# Editing a minibinder against a cyanobacterial PilT protein domain

The starting design was a helical minibinder of 92 residues, and its target was a PilT protein domain protein from Nostocales, possibly a single domain of it. All structures and changes in binding described here came from computation, with nothing measured.

Target sequence: MLRAVADTHAVIWYIFGDSRLSTTAQNTIAQIASSGDQVAFSSITLAEIVYLSEKGRISPLTLERLLASVDTTDSLLLEVPFTRHIAEITDEY

Starting design: SLSEKMLELAARFLSLLSELRMAAFEKEDDEALEIFDKFYKKYGGLVITSEDLIDFIKEFIEAFEGIDPELISELKKLLEEVEEEKKKEAAQ

Computed backbone of the complex, before any changes:
Amino acid sequence: MLRAVADTHAVIWYIFGDSRLSTTAQNTIAQIASSGDQVAFSSITLAEIVYLSEKGRISPLTLERLLASVDTTDSLLLEVPFTRHIAEITDEY
Amino acid sequence: SLSEKMLELAARFLSLLSELRMAAFEKEDDEALEIFDKFYKKYGGLVITSEDLIDFIKEFIEAFEGIDPELISELKKLLEEVEEEKKKEAAQ
């Protein structure tokens, strides 16, 4: 069951265990994970990660790590495409 | 749990924030970037309930008051949609 929606920075900081992710957010995500539930993120997070990586603001491994996480069975993180038209436009990526 | 429509609205809000954050980086608008950082520290970047979504949107409107009137207009429109959807769900 989806229990929350996370923005890009929460996703990045979570997958790298970055202390900039607040204790409250860490505890909330841990609680959702222990229940077998999920945290969604928008497909635009992938575009923002590419942007931040190109600017040298985050690890160039970030996209690969996120995609590997969502490809696993029972993944905590779930990519949700909230617009079908946007998905068609971004086919070039 | 959030309804399918509320999930869509929450994603629209966070997508708008993502675009605005990237624009603030491009313009090197440190004041705007500090506002995003402050809100992230308070809310953790998570939307759990419709009440969370409403609170986030309202706080962003107040924080960006006088900085970006087009942003404020978009956020107020989004807030109206969220409040209407919450009202519809309560009436059912």
């Amino acid at each position: 069951m989806l229990r929350a929606v996370a923005d890009t920075h929460a996703v990045i900081w979570y997958i790298f265990g970055d202390s900039r992710l607040s204790t409250t957010a860490q505890n909330t995500i841990a609680q959702i994970a222990s229940s077998g539930d999920q945290v969604a993120f928008s497909s635009i997070t992938l575009a923002e990660i590419v942007y931040l990586s190109e600017k040298g603001r985050i690890s160039p491994l970030t996209l690969e790590r996120l995609l590997a996480s969502v490809d696993t069975t029972d993944s905590l993180l779930l990519e949700v495409p909230f617009t079908r038209h946007i998905a068609e436009i971004t086919d070039e990526y | 749990s959030l309804s399918e429509k509320m999930l869509e609205l929450a994603a629209r809000f966070l997508s708008l924030l993502s675009e605005l954050r990237m624009a603030a980086f491009e313009k090197e608008d440190d004041e705007a970037l500090e506002i995003f950082d402050k809100f992230y520290k308070k809310y953790g970047g998570l939307v759990i309930t419709s009440e969370d979504l409403i609170d986030f949107i309202k706080e962003f409107i107040e924080a960006f008051e006088g900085i970006d009137p087009e942003l404020i207009s978009e956020l107020k429109k989004l807030l109206e949609e969220v409040e209407e959807e919450k009202k519809k769900e309560a009436a059912q």

The binder's first helix lay along the target, with L7, A10 and L14 against target residues L2 and V5 to D7. Farther along, binder S18 and R21 engaged target E48, while M22, F25 and E26 gathered around target Y51. Binder Y40, in the second helix, rested on target W13 and L21. In the following loop, G45 and V47 made backbone hydrogen bonds to target D7 and V5.

Every edit was to the binder, and each candidate was compared with the parent sequence, the best design up to that point.

## R21V, E26R, K41R and G44E

Following R21V, E26R, K41R and G44E, the complex was predicted to be far less stable. No reliable binding geometry emerged. Binder R21 had formed salt bridges with target D7 and E48, which valine cannot make, and E26R replaced the partner of target K55 with a like charge. K41 had no consistent contact, while G44 lay near target S22 and A25, possibly with little room for glutamate. The effects could not be separated.

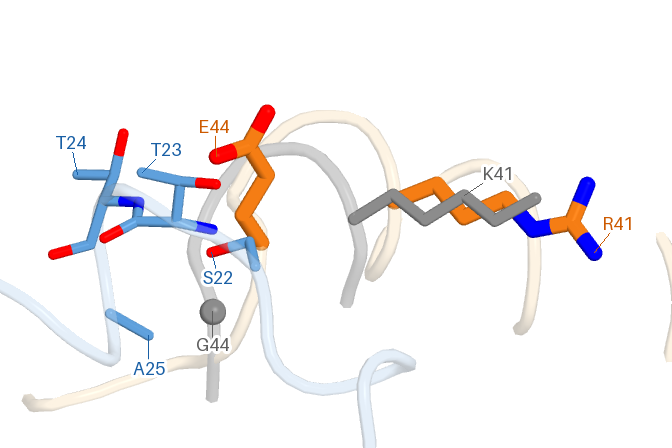
G44E and K41R, overlaid on the parent's pose near target S22 to A25, with old side chains in gray, new ones in orange and target residues in blue. Each close-up shows one of several predicted models, with close polar atoms joined by dashes; the description keeps to bonds found in a majority of the models.

## L14I and E19H

For L14I and E19H, predicted affinity showed no real departure from the parent sequence, which was retained. On the first helix, I14 kept contact with target D7 but lost V5 and A6, and H19 rested against target I44 as glutamate had. Binder Y40 gained a hydrogen bond to target D7, perhaps offsetting the lost packing.

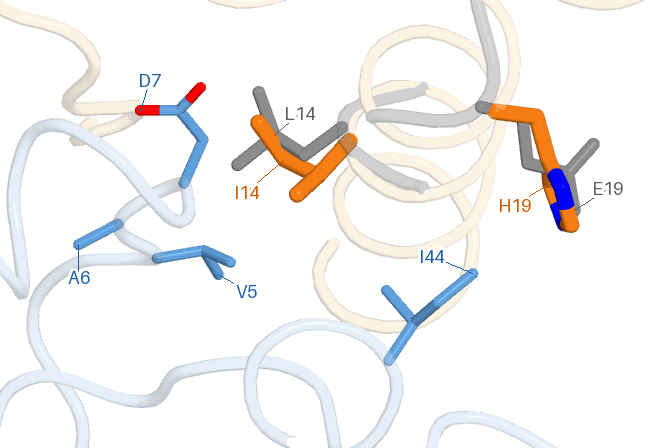
L14I and E19H beside target V5, A6, D7 and I44.

## F25A and G45A

As far as predicted binding went, F25A with G45A was highly detrimental. The binder could not be placed with confidence. Alanine removed the ring that had covered target Y51, L52 and R57, and G45A added a methyl where the loop's backbone had bonded to target D7. Lost packing or local crowding could have been responsible.

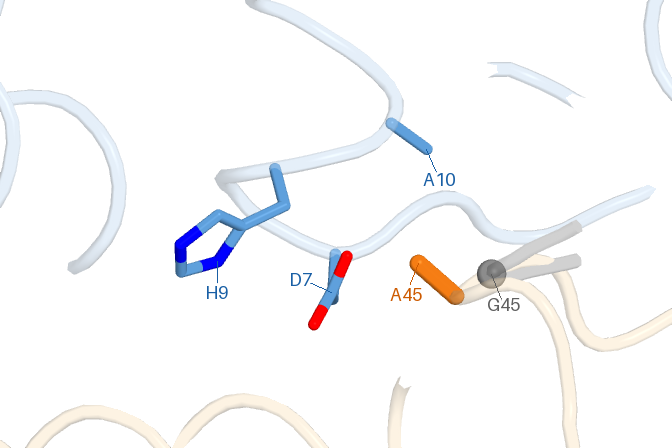
G45A near target D7, H9 and A10.

## S18N and I48E

The takeaway for S18N and I48E was that predicted binding deteriorated. Binder N18 kept serine's hydrogen bond to target E48 and pressed against that residue. In the loop, the new glutamate stayed beside target T28 and added a salt bridge to target R3, but binder E26 lost its bridge to target K55. A new charge pair did not guarantee a net gain.

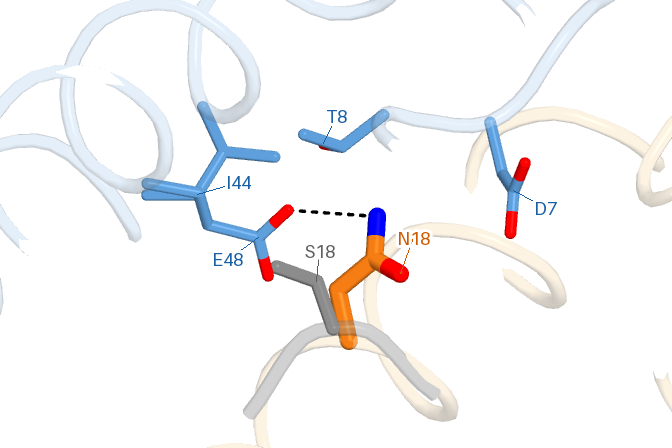
S18N among target D7, T8, I44 and E48.

## A11R, E26A, Y40A and G45A

With A11R, E26A, Y40A and G45A, predicted affinity was compromised. The binder shifted, and R11 reached target V5 and V80, where alanine had only grazed F82. A26 lost the salt bridge to target K55, and A40 exchanged target W13 and L21 for H9. A45 kept its backbone bond to target D7, so a methyl there did not necessarily break it. The two truncations may have outweighed the new contacts.

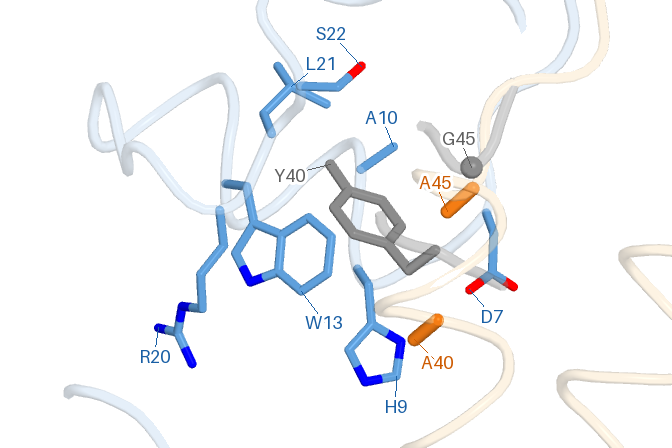
G45A and Y40A near target D7, H9, A10, W13 and L21.

## L7M, A10E, F25L and L46N

After L7M, A10E, F25L and L46N, the modelled complex was much less stable, and its arrangement was uncertain. Binder A10 had faced target V5, and L46 had nestled among target A6, A25, T28 and I29. Polar replacements plausibly suited these largely nonpolar surroundings poorly, although the edits also altered the side chains against target L2 and Y51.

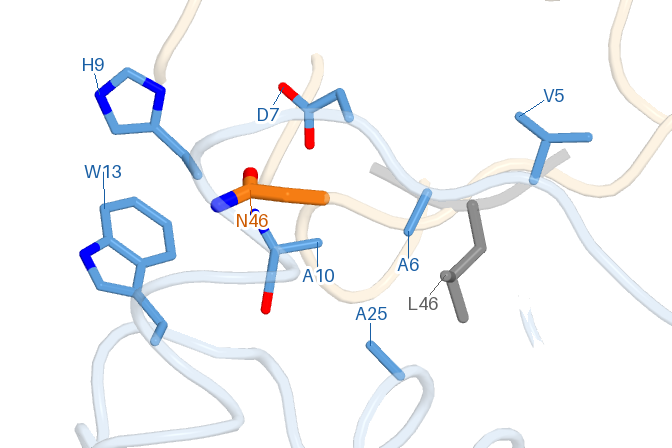
L46N, overlaid on the parent's pose near target V5, A6, D7 and A25.

## A11K and V47K

A11K with V47K brought a steep decline in predicted affinity. No dependable pose was found. Binder A11 had sat at the edge of target F82, and V47 had paired its backbone with target V5. Lysine can make the same backbone bond, so the difficulty may have been accommodating long, charged side chains near nonpolar residues.

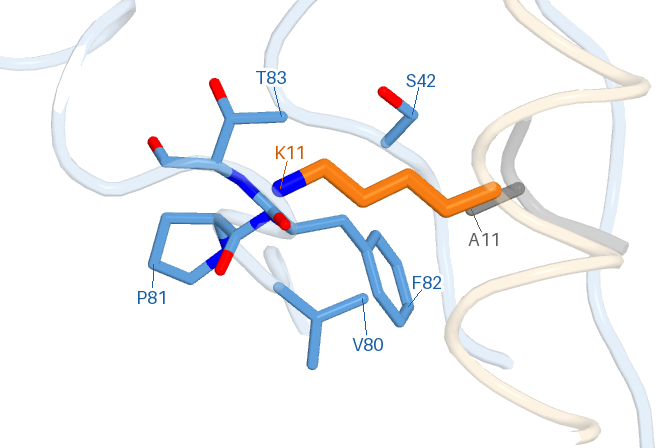
A11K, overlaid on the parent's pose near target S42, V80 and F82.

## S18D, M22Q, V47A and I48T

For computed binding, S18D, M22Q, V47A and I48T were strongly detrimental. The model settled on no convincing pose. S18D put an acid where serine had bonded to target E48, suggesting repulsion. The other edits reduced nonpolar character at binder M22, which had touched target Y51, and in the loop beside target V5 and T28.

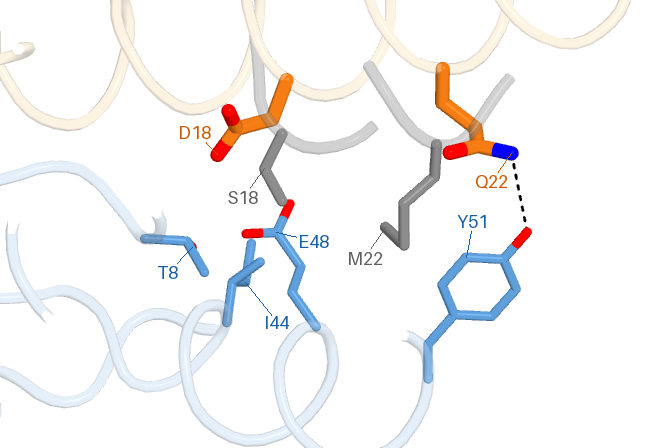
S18D and M22Q near target T8, I44, E48 and Y51.

## E26W and L46F

With E26W and L46F, predicted binding held steady, and the parent sequence stayed. W26 lay against target Y51 without glutamate's hydrogen bond or its salt bridge to K55. The pose shifted: F46 left leucine's nonpolar site and took over from G45 in bonding to the backbone of target D7. Binder Y43 and G44 gained bonds to target S22, which may have balanced the losses.

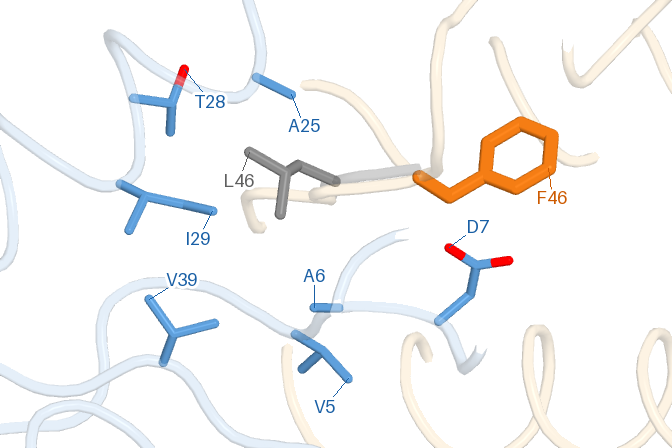
L46F with target V5, A6, D7, A25, T28 and I29.

## L7V

Predicted affinity was greatly improved by L7V, which became the parent sequence. Binder V7 kept leucine's contact with target L2 and added V5, while binder F25 lost touch with target L52. The shorter, branched side chain may have let the first helix seat better against the target's strand. The gain belonged to this edit alone, though the small contact changes did not fully explain its size.

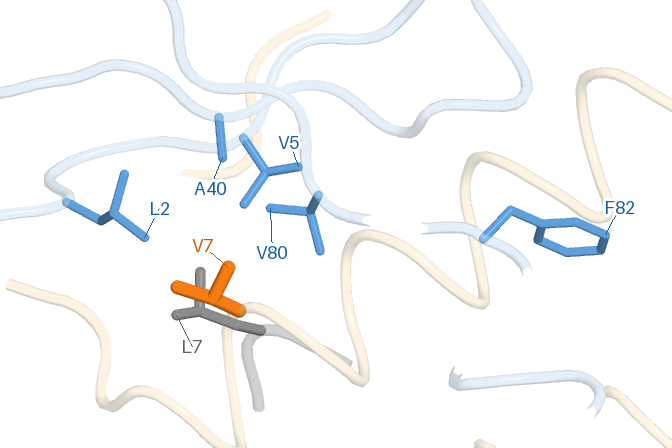
L7V near target L2, V5, A40, V80 and F82.

## E8D, S18Y, F25E and Y40V

Following E8D, S18Y, F25E and Y40V, the predicted complex was far less stable. Binder D8 only brushed target T83, and Y18 lost serine's hydrogen bond to target E48. E25 traded contact with target K55 for a salt bridge to R57, while V40 kept target W13 but lost D7. Binder L14 also came away from target V5 and A6, suggesting that the first helix fitted less well.

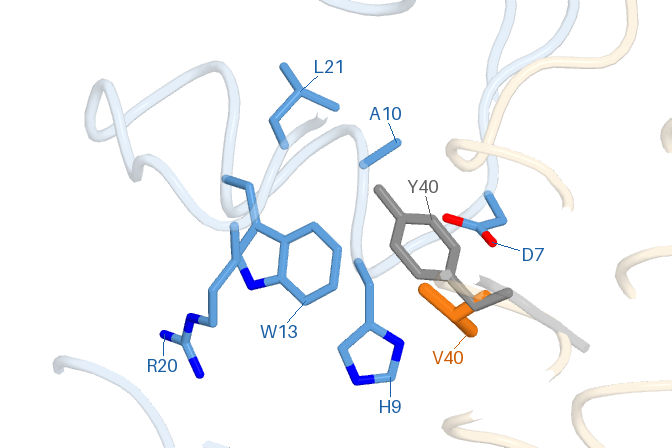
Y40V near target D7, H9, W13 and L21.

## L2M, R12K, L33E and E74Q

L2M, R12K, L33E and E74Q improved predicted affinity, and all were carried forward. Near the binder's N-terminus, leucine had made only glancing contacts, whereas M2 formed a backbone hydrogen bond with target L2 and lay along target R3, A4 and V5. The other positions had no consistent target contact before or after. The flexible methionine was the likeliest contributor, but it was not tested alone.

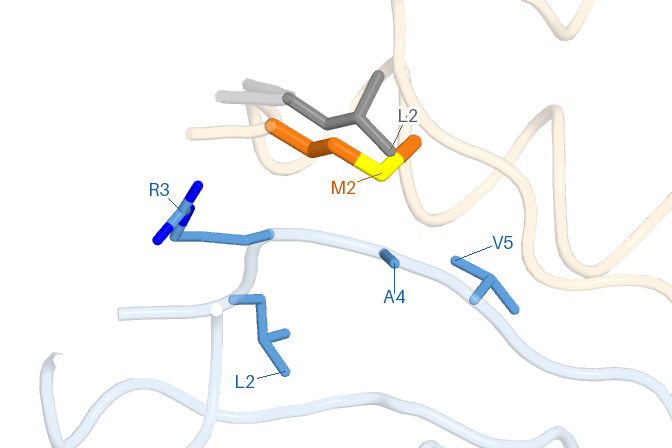
Binder edit L2M beside target L2, R3, A4 and V5.

## A11V, L14Y, S18A and I48F

In predicted binding, A11V, L14Y, S18A and I48F were heavily detrimental. Binder V11 made fuller contact with target S42, V80 and F82, and Y14 added a hydrogen bond to the backbone of target V5. F48 preserved the backbone bond to V5 that I48 made in this parent. However, A18 could not bond to target E48, and binder V47 lost target T28. The missing hydroxyl or the added bulk may have been costly.

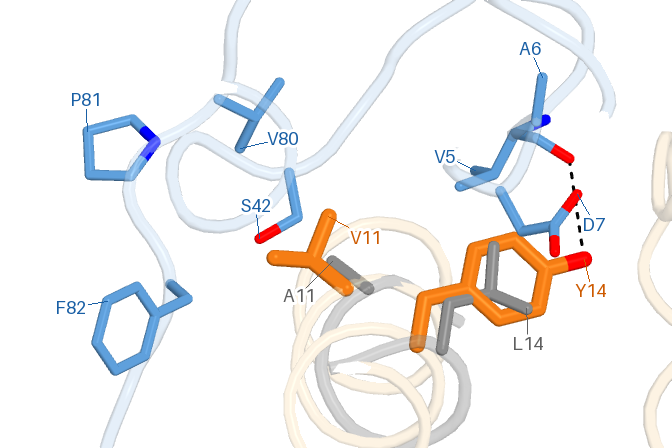
L14Y and A11V near target V5, A6, D7, S42, V80 and F82.

## L14N

The result for L14N was that predicted binding deteriorated. Leucine had covered target V5, A6 and D7, whereas asparagine touched D7 and hydrogen-bonded to the backbone of A6. The pose shifted, and binder M2 lost its backbone bond to target L2. Despite new polar contacts to target D7, this single edit suggested that position 14 was better served by nonpolar packing.

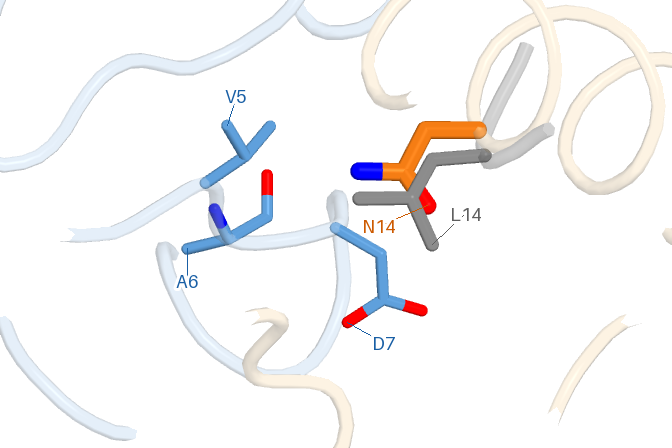
L14N beside target V5, A6 and D7.

## V7I, A11L, S18A and Y43R

V7I, A11L, S18A and Y43R compromised predicted affinity. Binder I7 still met target L2, R43 kept the backbone bond to target S22, and L11 filled space against target V5, S42 and V80. But A18 lost the hydrogen bond to target E48, and binder S15 lost target S42 and I44. Extra bulk at position 11 may have displaced these neighbours.

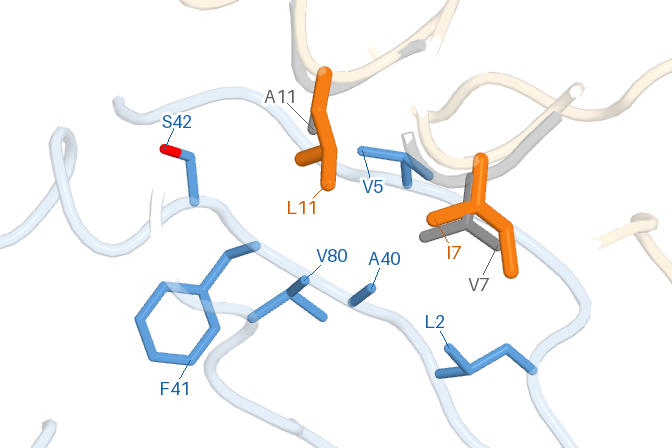
A11L and V7I near target L2, V5, A40, S42 and V80.

## S18R and G44Y

After S18R and G44Y, the computed complex was much less stable. Binder R18 formed a salt bridge with target E48, and Y44 kept glycine's backbone bond to target S22 while leaning against it. Yet the pose moved, separating binder L14 from target V5 and A6, and binder S15 from target S42. Even with complementary charge, the larger side chains apparently disturbed the fit.

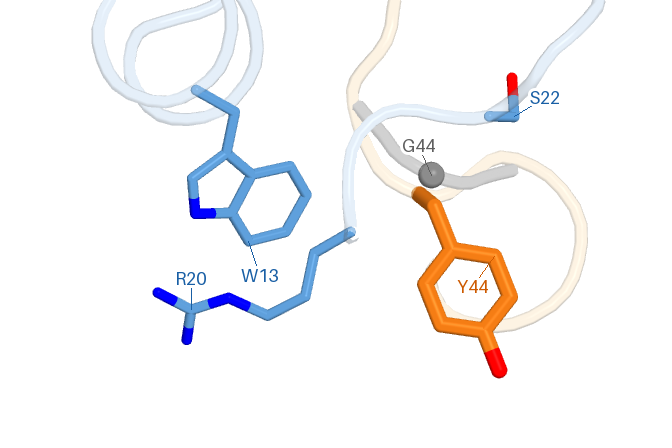
G44Y near target W13, R20 and S22.

## S18D and E26D

Predicted affinity fell far below that of the parent sequence with S18D and E26D. Binder D18 hydrogen-bonded to target T8 but sat close to the acidic D7 and E48, making repulsion a likely cost. D26 kept the hydrogen bond to target Y51 and lost the salt bridge to K55, which binder F25 also stopped touching.

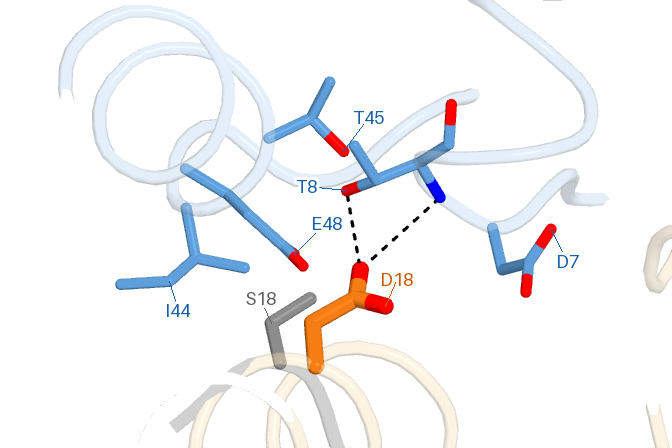
S18D among target D7, T8, I44 and E48.

## M2Y, F25Y, L46Y and I48F

As far as modelled binding went, M2Y, F25Y, L46Y and I48F were severely detrimental. Binder Y2, Y46 and F48 preserved the backbone bonds to target L2, D7 and V5, respectively. Y25 stayed on target Y51 and R57, exchanging K55 for L52. So much of the interface survived that the contacts did not explain the decline.

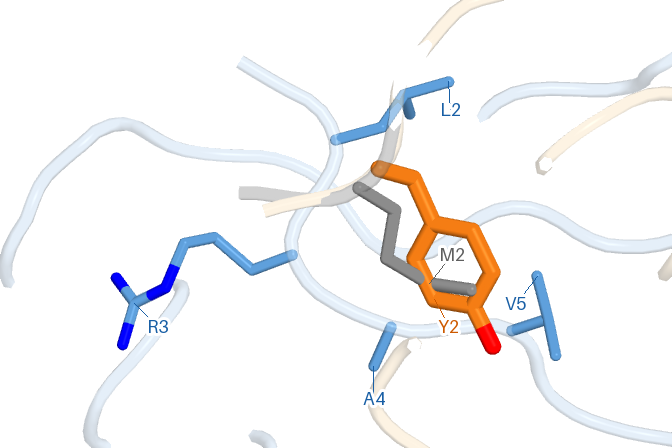
M2Y beside target L2, R3, A4 and V5.

## E26D and Y40V

The takeaway for E26D and Y40V was that predicted binding improved, and both were kept. Binder D26 retained the hydrogen bond to target Y51 and the salt bridge to K55, and also lay against Y51. V40 gave up tyrosine's bond to target D7 and sat against H9 and W13, while binder M22 gained a backbone bond to target Y51. Closer packing may have helped, though neither edit was isolated. Each had appeared in a much poorer candidate that also replaced S18, so a losing combination did not condemn all its members.

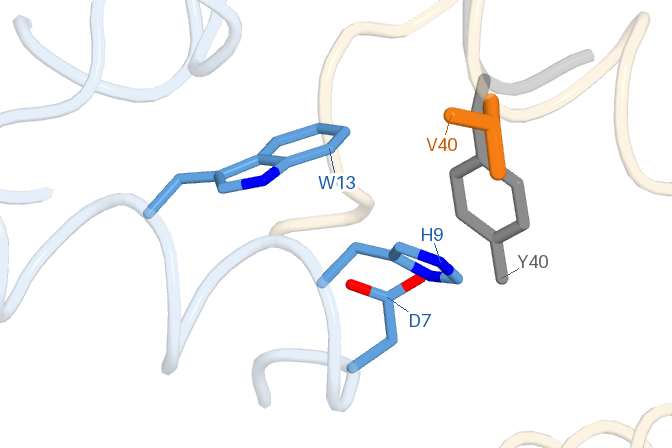
Y40V near target D7, H9 and W13.

## The final design

The best design carried L2M, L7V, R12K, E26D, L33E, Y40V and E74Q. It was predicted to bind far better than the start, with a confidently modelled interface.

Final design: SMSEKMVELAAKFLSLLSELRMAAFDKEDDEAEEIFDKFVKKYGGLVITSEDLIDFIKEFIEAFEGIDPELISQLKKLLEEVEEEKKKEAAQ

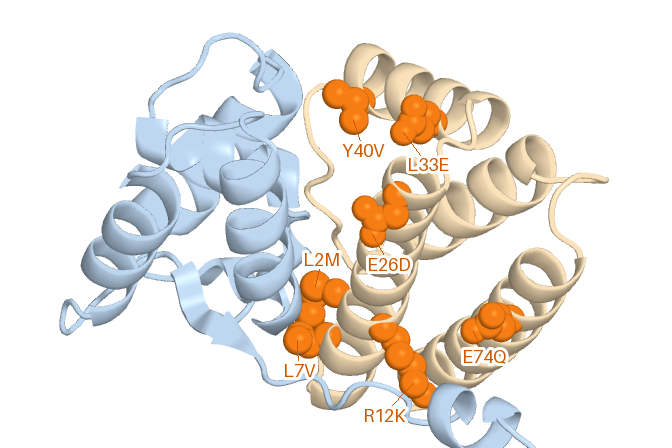
The whole final complex, with the target in pale blue, the binder in pale orange and side chains that differ from the start as orange spheres.

## What the target wants from a binder

The predictions favored nonpolar side chains of modest size along the target's N-terminal residues L2 to D7: binder M2, V7, A10 and L14. Valine at 7 had the clearest support. At 14, isoleucine was tolerated in a paired edit, while asparagine alone was unfavorable. Every candidate that enlarged binder A11 did worse.

Near target S42, I44 and E48, the favored arrangement was small hydrogen-bonding serines at binder 15 and 18, with R21 supplying a countercharge. Every candidate replacing S18 lost ground, as did every one replacing F25, although these edits always came with others. Around target Y51 and K55, the predictions favored M22, F25 and a short acid at 26, paired with valine at 40 against target H9 and W13.

Binder residues 43 to 48 held target S22, D7 and V5 largely through backbone bonds, and the predictions favored keeping G44, G45 and the nonpolar residues at 46 to 48. The changes to avoid were an acid facing target D7 and E48, charged groups on the nonpolar patches, and bulk that gained one contact while unseating the first helix.